User: How does this starting minibinder sit on its target, a DUF1439 domain-containing protein from Aliidiomarina?

Target: MIKLITVVVAGCLMTACAQMGQLINYTISEDELEQLALNELQSTRYQVDFAGLSAALNVDALELDIGQDGDGKVRVRTQSTLNATVFGQQYPVAVDLSMAGAPSYSAEHHAIFIRDLVLEDSSVETGLGSLRLNGLHTEIYRLLHDYLDEHPVYRFDQDDSRYQLLQRLGMDLVVEPGQLRIKSAGREQAQSD

Starting design: SAAEILRRMGEAPEELEYLLRELRRRFPGEEGREEYENAKRWLEELYRKAREEYERELRRELQ

Backbone model:
């Protein structure tokens, strides 16, 4: 009886530590963040000024790649359409960007940002053969970089008990293949022998 | 109407000249030459396409 109670109590303590880890185990999948980031970029109207021409930009699609290169980065690929109105007619220009950024938690905003975007690759299709408008993709990249630097892609529910607990324990944001993981900053103490 | 189409056709050359001036100002000097020439070719092709569209609209209006 006493040995069984001791084993059950010890087992409950070990299970409680594992359940504590499970209770503070908070992940955001690549697919979820991808949809939220697309919704954020589509929530506003962009104006691009290019040499006196003013045109509206729409972000049509977004793909995320989280942590696949082992460099702690989130890679963002956007497909956008710039609708130029000129000579009384409308002309679409397709702009594809591939960028890499760093996810960043803000305790003040209760949110995750994608910051420090760096342009890795780009293409511009005008519908006029191989004409290249090198300044245009740079302008659009800068616009998206500045927008994402000021607007989070993930907002925590402040009434979520998991978030509230992680916030009190201190939060570490970890980039893993295919997801962001939020861990407690107390990992060192929990792992000590 | 045909008159409205002709008015728009008449406005397009002035717009092209304005945009080419702004483009030159945006990409000055030898360092900007390639970007200026590429964007100029783009604008001139868009102008040609717009004139073709207005000519088609005019023909439909006169039927």
């Amino acid at each position: 009886m006493i040995k069984l109670i001791t084993v059950v109590v010890a087992g409950c303590l070990m299970t409680a530590c594992a359940q504590m880890g499970q209770l503070i185990n908070y992940t955001i999948s690549e697919d979820e963040l991808e949809q939220l980031a697309l919704n954020e970029l589509q929530s506003t109207r962009y104006q691009v000024d290019f040499a006196g021409l003013s045109a509206a930009l729409n972000v049509d699609a977004l793909e995320l790649d989280i942590g696949q290169d082992g460099d702690g980065k989130v890679r963002v690929r956007t497909q956008s359409t710039l609708n130029a109105t000129v000579f009384g007619q409308q002309y679409p220009v397709a702009v594809d960007l591939s960028m890499a950024g760093a996810p960043s938690y803000s305790a003040e905003h209760h949110a995750i940002f994608i910051r420090d975007l760096v342009l890795e690759d780009s293409s511009v299709e005008t519908g006029l053969g191989s004409l290249r408008l090198n300044g245009l993709h740079t302008e659009i990249y800068r616009l998206l970089h500045d927008y994402l630097d000021e607007h989070p892609v993930y907002r925590f529910d402040q009434d979520d008990s998991r978030y509230q607990l992680l916030q009190r324990l201190g939060m570490d944001l970890v980039v893993e293949p295919g997801q962001l993981r939020i861990k407690s900053a107390g990992r060192e103490q929990a792992q000590s022998d | 109407s045909a008159a409205e189409i002709l008015r728009r056709m008449g406005e397009a050359p002035e717009e092209l000249e304005y945009l080419l001036r702004e483009l030159r100002r945006r990409f000055p000097g030898e360092e900007g030459r390639e970007e200026y020439e590429n964007a100029k070719r783009w604008l001139e092709e868009l102008y040609r396409k717009a004139r073709e569209e207005y000519e088609r609209e005019l023909r439909r209006e006169l039927q």

Advisor: All structures and binding effects here are computed, not measured. The binder's two helices surround the target's loop residue F87, using A12, E15, L16 and L19 on the first and L46, Y47, A50 and Y54 on the second. Binder W42 lies against a hydrophobic target patch including L53, L128 and L133, while binder E35 and N38 hydrogen-bond to the target backbone between R132 and G135.

User: What does L19H do?

Advisor: It ranks about the same, so the starting design stays. Histidine gives up leucine's contact with target F87 but hydrogen-bonds to the backbone of target A51, perhaps an even trade.

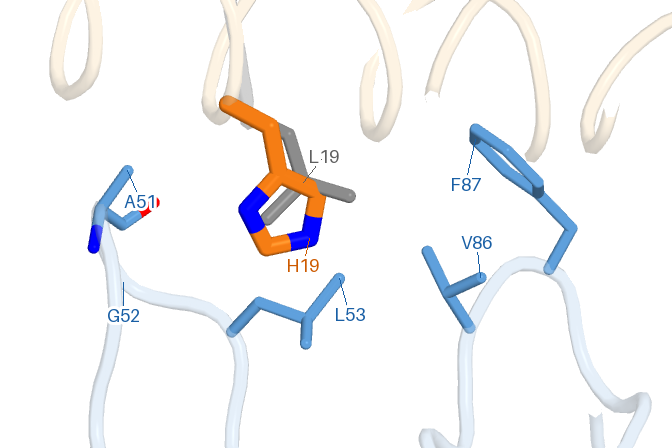
L19H near target A51, G52, L53 and F87, with the old side chain gray, the new one orange and target residues blue. The close-ups each come from a single predicted structure, whose polar contacts are dashed; some don't hold up in repeat predictions, and the text doesn't count them.

User: What about A39V+L46Y?

Advisor: This design ranks far lower and has no reliable pose. Binder A39 only grazed target L133, whereas L46 nestled against target F87 and Y91. Tyrosine may be too bulky there, but the changes are not separated.

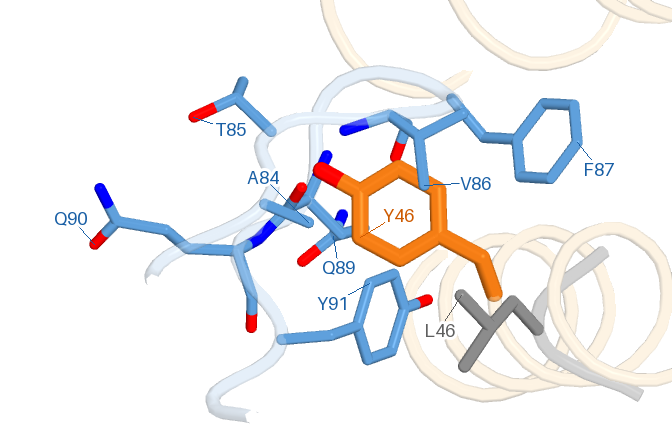
L46Y laid onto the earlier pose, near target V86, F87 and Y91.

User: And Y47K+Y54E?

Advisor: The pair is expected to hurt badly, with no dependable placement of the binder. Y47 lay against target F87, and Y54 hydrogen-bonded to its backbone. Charged side chains probably make poor substitutes beside that greasy ring.

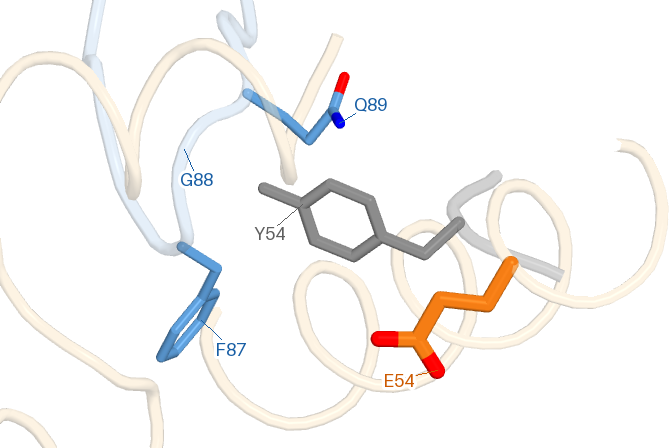
Y54E laid onto the earlier pose, near target F87, G88 and Q89.

User: How does E22Y+E35W fare?

Advisor: It ranks far worse, and its pose is uncertain. Binder E22 hardly reached the target, but E35 bonded to the backbone of target N134 and G135. Tryptophan cannot accept hydrogen bonds as glutamate does, which may contribute.

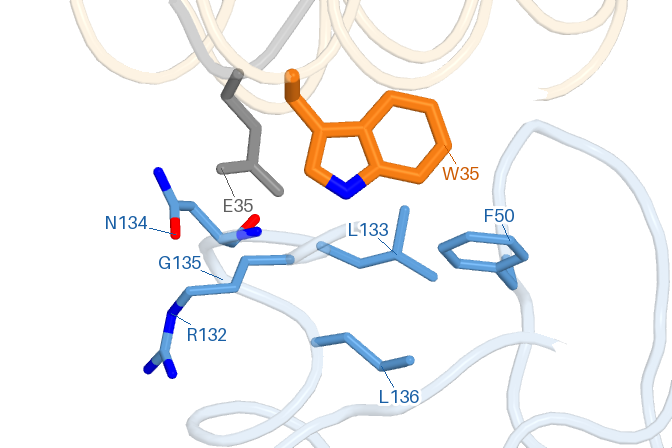
E35W near target L133, N134 and G135.

User: What if the charge is reversed with E53K?

Advisor: The design ranks lower. Lysine still rests on target Q89, but binder A12 and E15 lose hold of target F87, including E15's hydrogen bond. That distant loss may outweigh the contacts gained elsewhere.

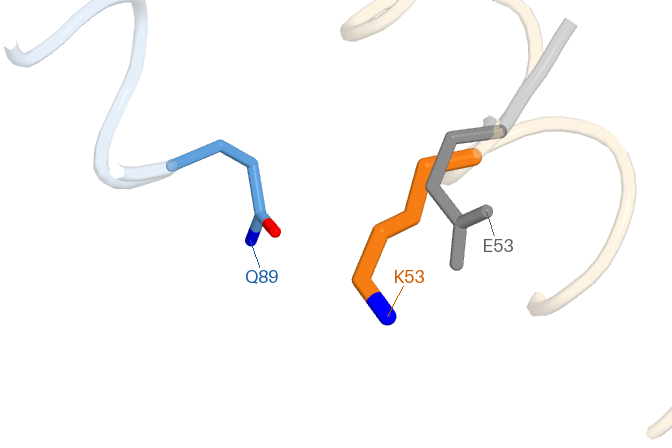
E53K beside target Q89.

User: What happens with E15M?

Advisor: It is expected to hurt greatly, leaving no trustworthy pose. Methionine could supply nonpolar contact but cannot reproduce glutamate's hydrogen bond to the backbone of target F87, suggesting that this bond helps seat the first helix.

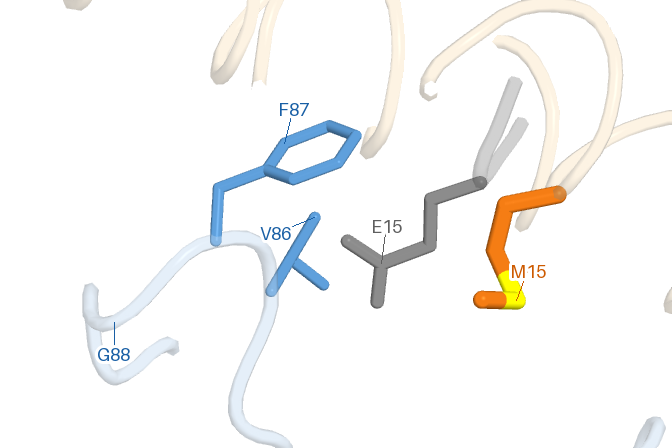
E15M near target V86, F87 and G88.

User: And A50S?

Advisor: This ranks higher and becomes the best design so far. Like alanine, serine touches target F87 and bonds through its backbone to target Y91, while binder W42 loses contact with target L128. The added hydroxyl makes no evident new bond, so the contacts leave the gain unexplained.

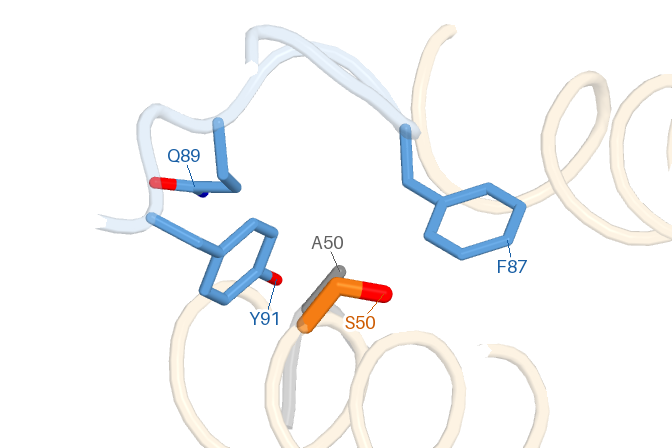
A50S near target F87, Q89 and Y91.

User: With S50 carried forward, what does L43V+L46I do?

Advisor: It ranks worse than the best design so far. Binder position 43 remains marginal, and I46 adds contacts with target V86 and L128. However, binder A12 leaves target F87, and N38 loses its bond to target R132's backbone. These branched replacements may subtly alter how the helices sit.

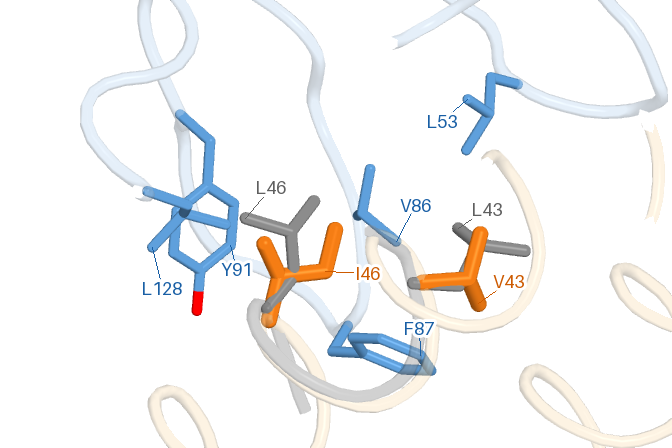
L43V+L46I near target L53, V86, F87, Y91 and L128.

User: How about R41W+E53D?

Advisor: Together they are expected to hurt. Binder W41 only brushes target L128, and the shorter D53 scarcely reaches target Q89. Binder L46 also loses its F87 contact and its bond to Y91 on the target. Either change could be responsible.

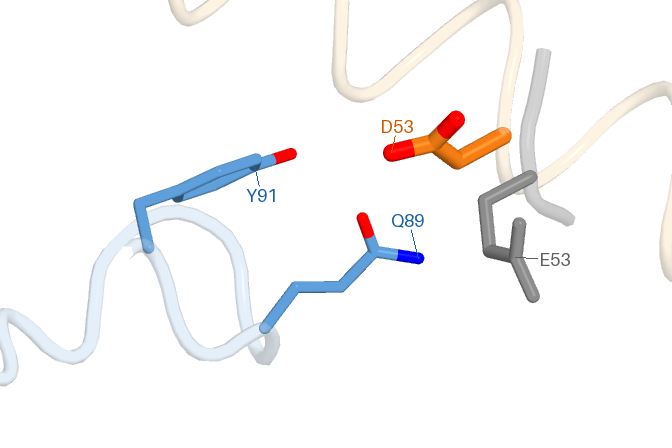
E53D near target Q89 and Y91.

User: What comes of L23A+A39V?

Advisor: The pair ranks better, giving a new best design so far. Binder V39 presses against target F50, which alanine only skimmed. A23 largely withdraws from target A51, and binder E22 now touches it. Valine may fill spare hydrophobic space, though neither change can take the credit alone. Its presence here also points to L46Y as the likelier problem in A39V+L46Y.

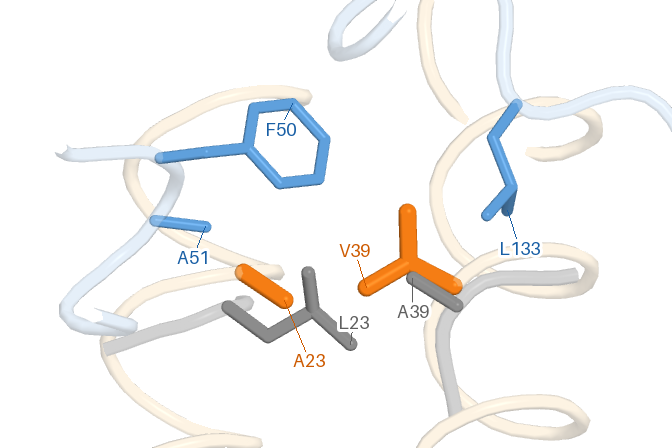
L23A+A39V near target F50, A51 and L133.

User: Building on that, what about E15A+E22R?

Advisor: That design ranks far lower. Binder R22 gains a hydrogen bond to target G52's backbone, but A15, though still touching target F87, loses the bond to its backbone and the contact with V86. As with E15M, the missing carboxylate is a plausible cause.

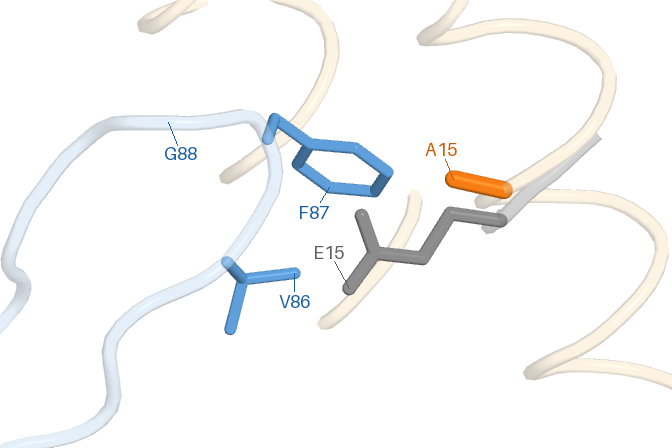
E15A near target V86, F87 and G88.

User: And E15K+F27Y?

Advisor: It ranks far worse than the best design so far. Binder K15 lacks the bond to target F87, Y27 only grazes target F50 and G135, and V39 loses F50 too. Both regions loosen, so the blame is hard to assign.

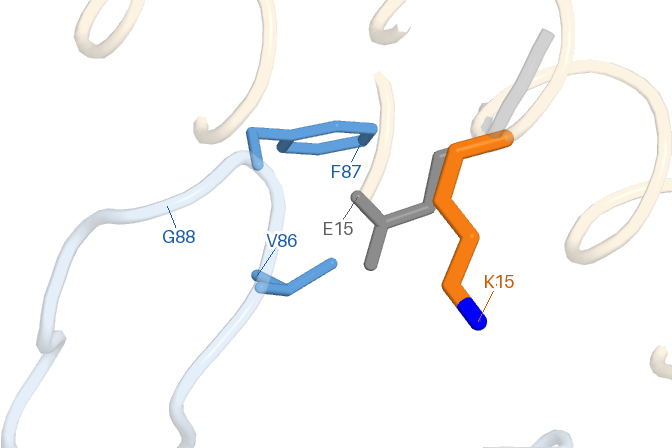
E15K near target V86, F87 and G88.

User: What does E35D do?

Advisor: It is expected to hurt. Aspartate keeps the charge but loses the bonds to the backbone of target N134 and G135. Being one carbon shorter, it probably cannot reach them.

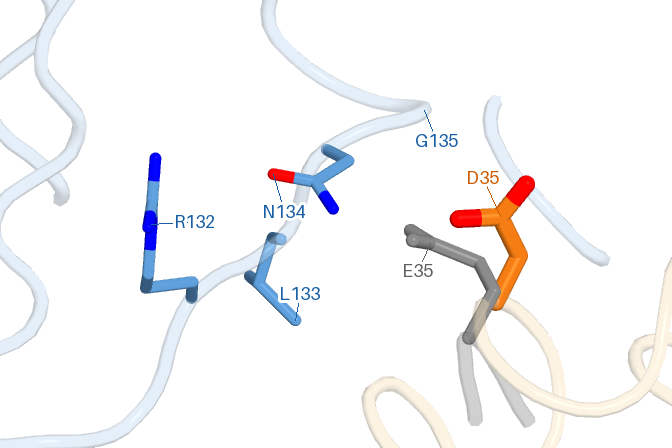
E35D near target R132, L133, N134 and G135.

User: What about E15K alone?

Advisor: It ranks far lower, so F27Y is not needed for a large drop. Lysine still touches target F87 but loses V86 and the backbone bond. A backbone NH needs an acceptor, and lysine's amine is a donor, a likely mismatch.

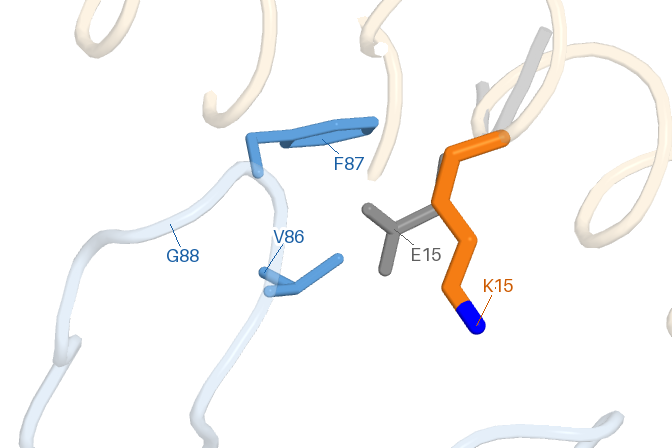
E15K alone, near target V86, F87 and G88.

User: How does Y47M+K49Y rank?

Advisor: Far worse, and the binder shifts on the target. Binder M47 still meets target F87, while position 49 moves from target Y91 to L128. The first helix loses contacts with target A51, L53 and V86, so one or both changes may disturb the overall fit.

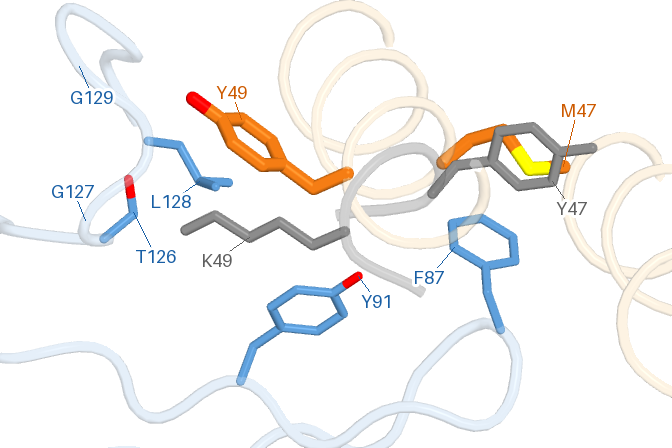
Y47M+K49Y near target F87, Y91 and L128.

User: And A12G?

Advisor: The ranking is essentially unchanged, and the best design so far stays. Without the methyl group, binder position 12 only brushes target F87, and E15 loses target V86. Those contacts appear dispensable.

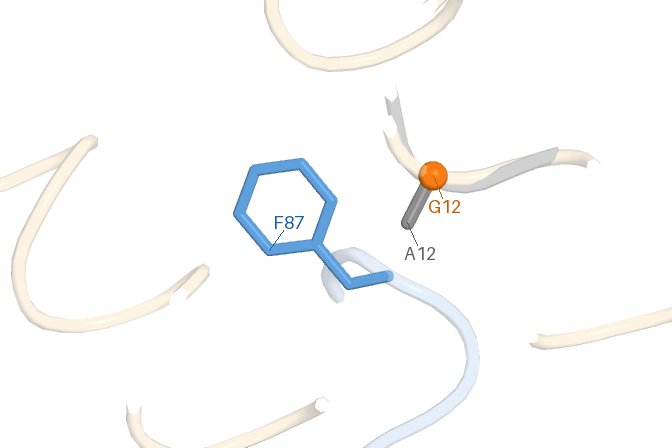
A12G beside target F87.

User: Which design is best overall, and what does this target want?

Advisor: The design carrying L23A+A39V+A50S ranks far higher than the start and has a confidently predicted interface.

Final design: SAAEILRRMGEAPEELEYLLREARRRFPGEEGREEYENVKRWLEELYRKSREEYERELRRELQ

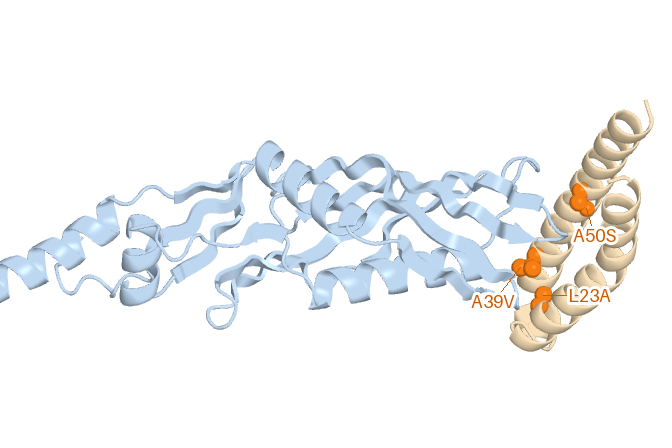
The final complex, with the target pale blue, the binder pale orange and side chains that differ from the start as orange spheres.

The predictions favor enclosing target F87 with hydrophobic side chains such as binder L16, L19, L46 and Y47, although histidine at 19 and glycine at 12 are tolerated. They also favor polar groups that reach exposed target backbone: above all binder E15 at F87, then E35 at N134 and G135, with N38 and Y54 making similar bonds.

Binder W42 covers target L53, L133 and L136, and F27 and V39 meet target F50. Serine is preferred to alanine at binder position 50, and alanine at 23 suits valine at 39. Binder R26 forms a salt bridge with target E139, though it also lies near the positive R142.

The predictions argue against replacing binder E15 with nonpolar or positive residues, shortening E35, or reversing E53's charge. Changing L46 or Y47 also looks risky, though the evidence there comes only from paired changes.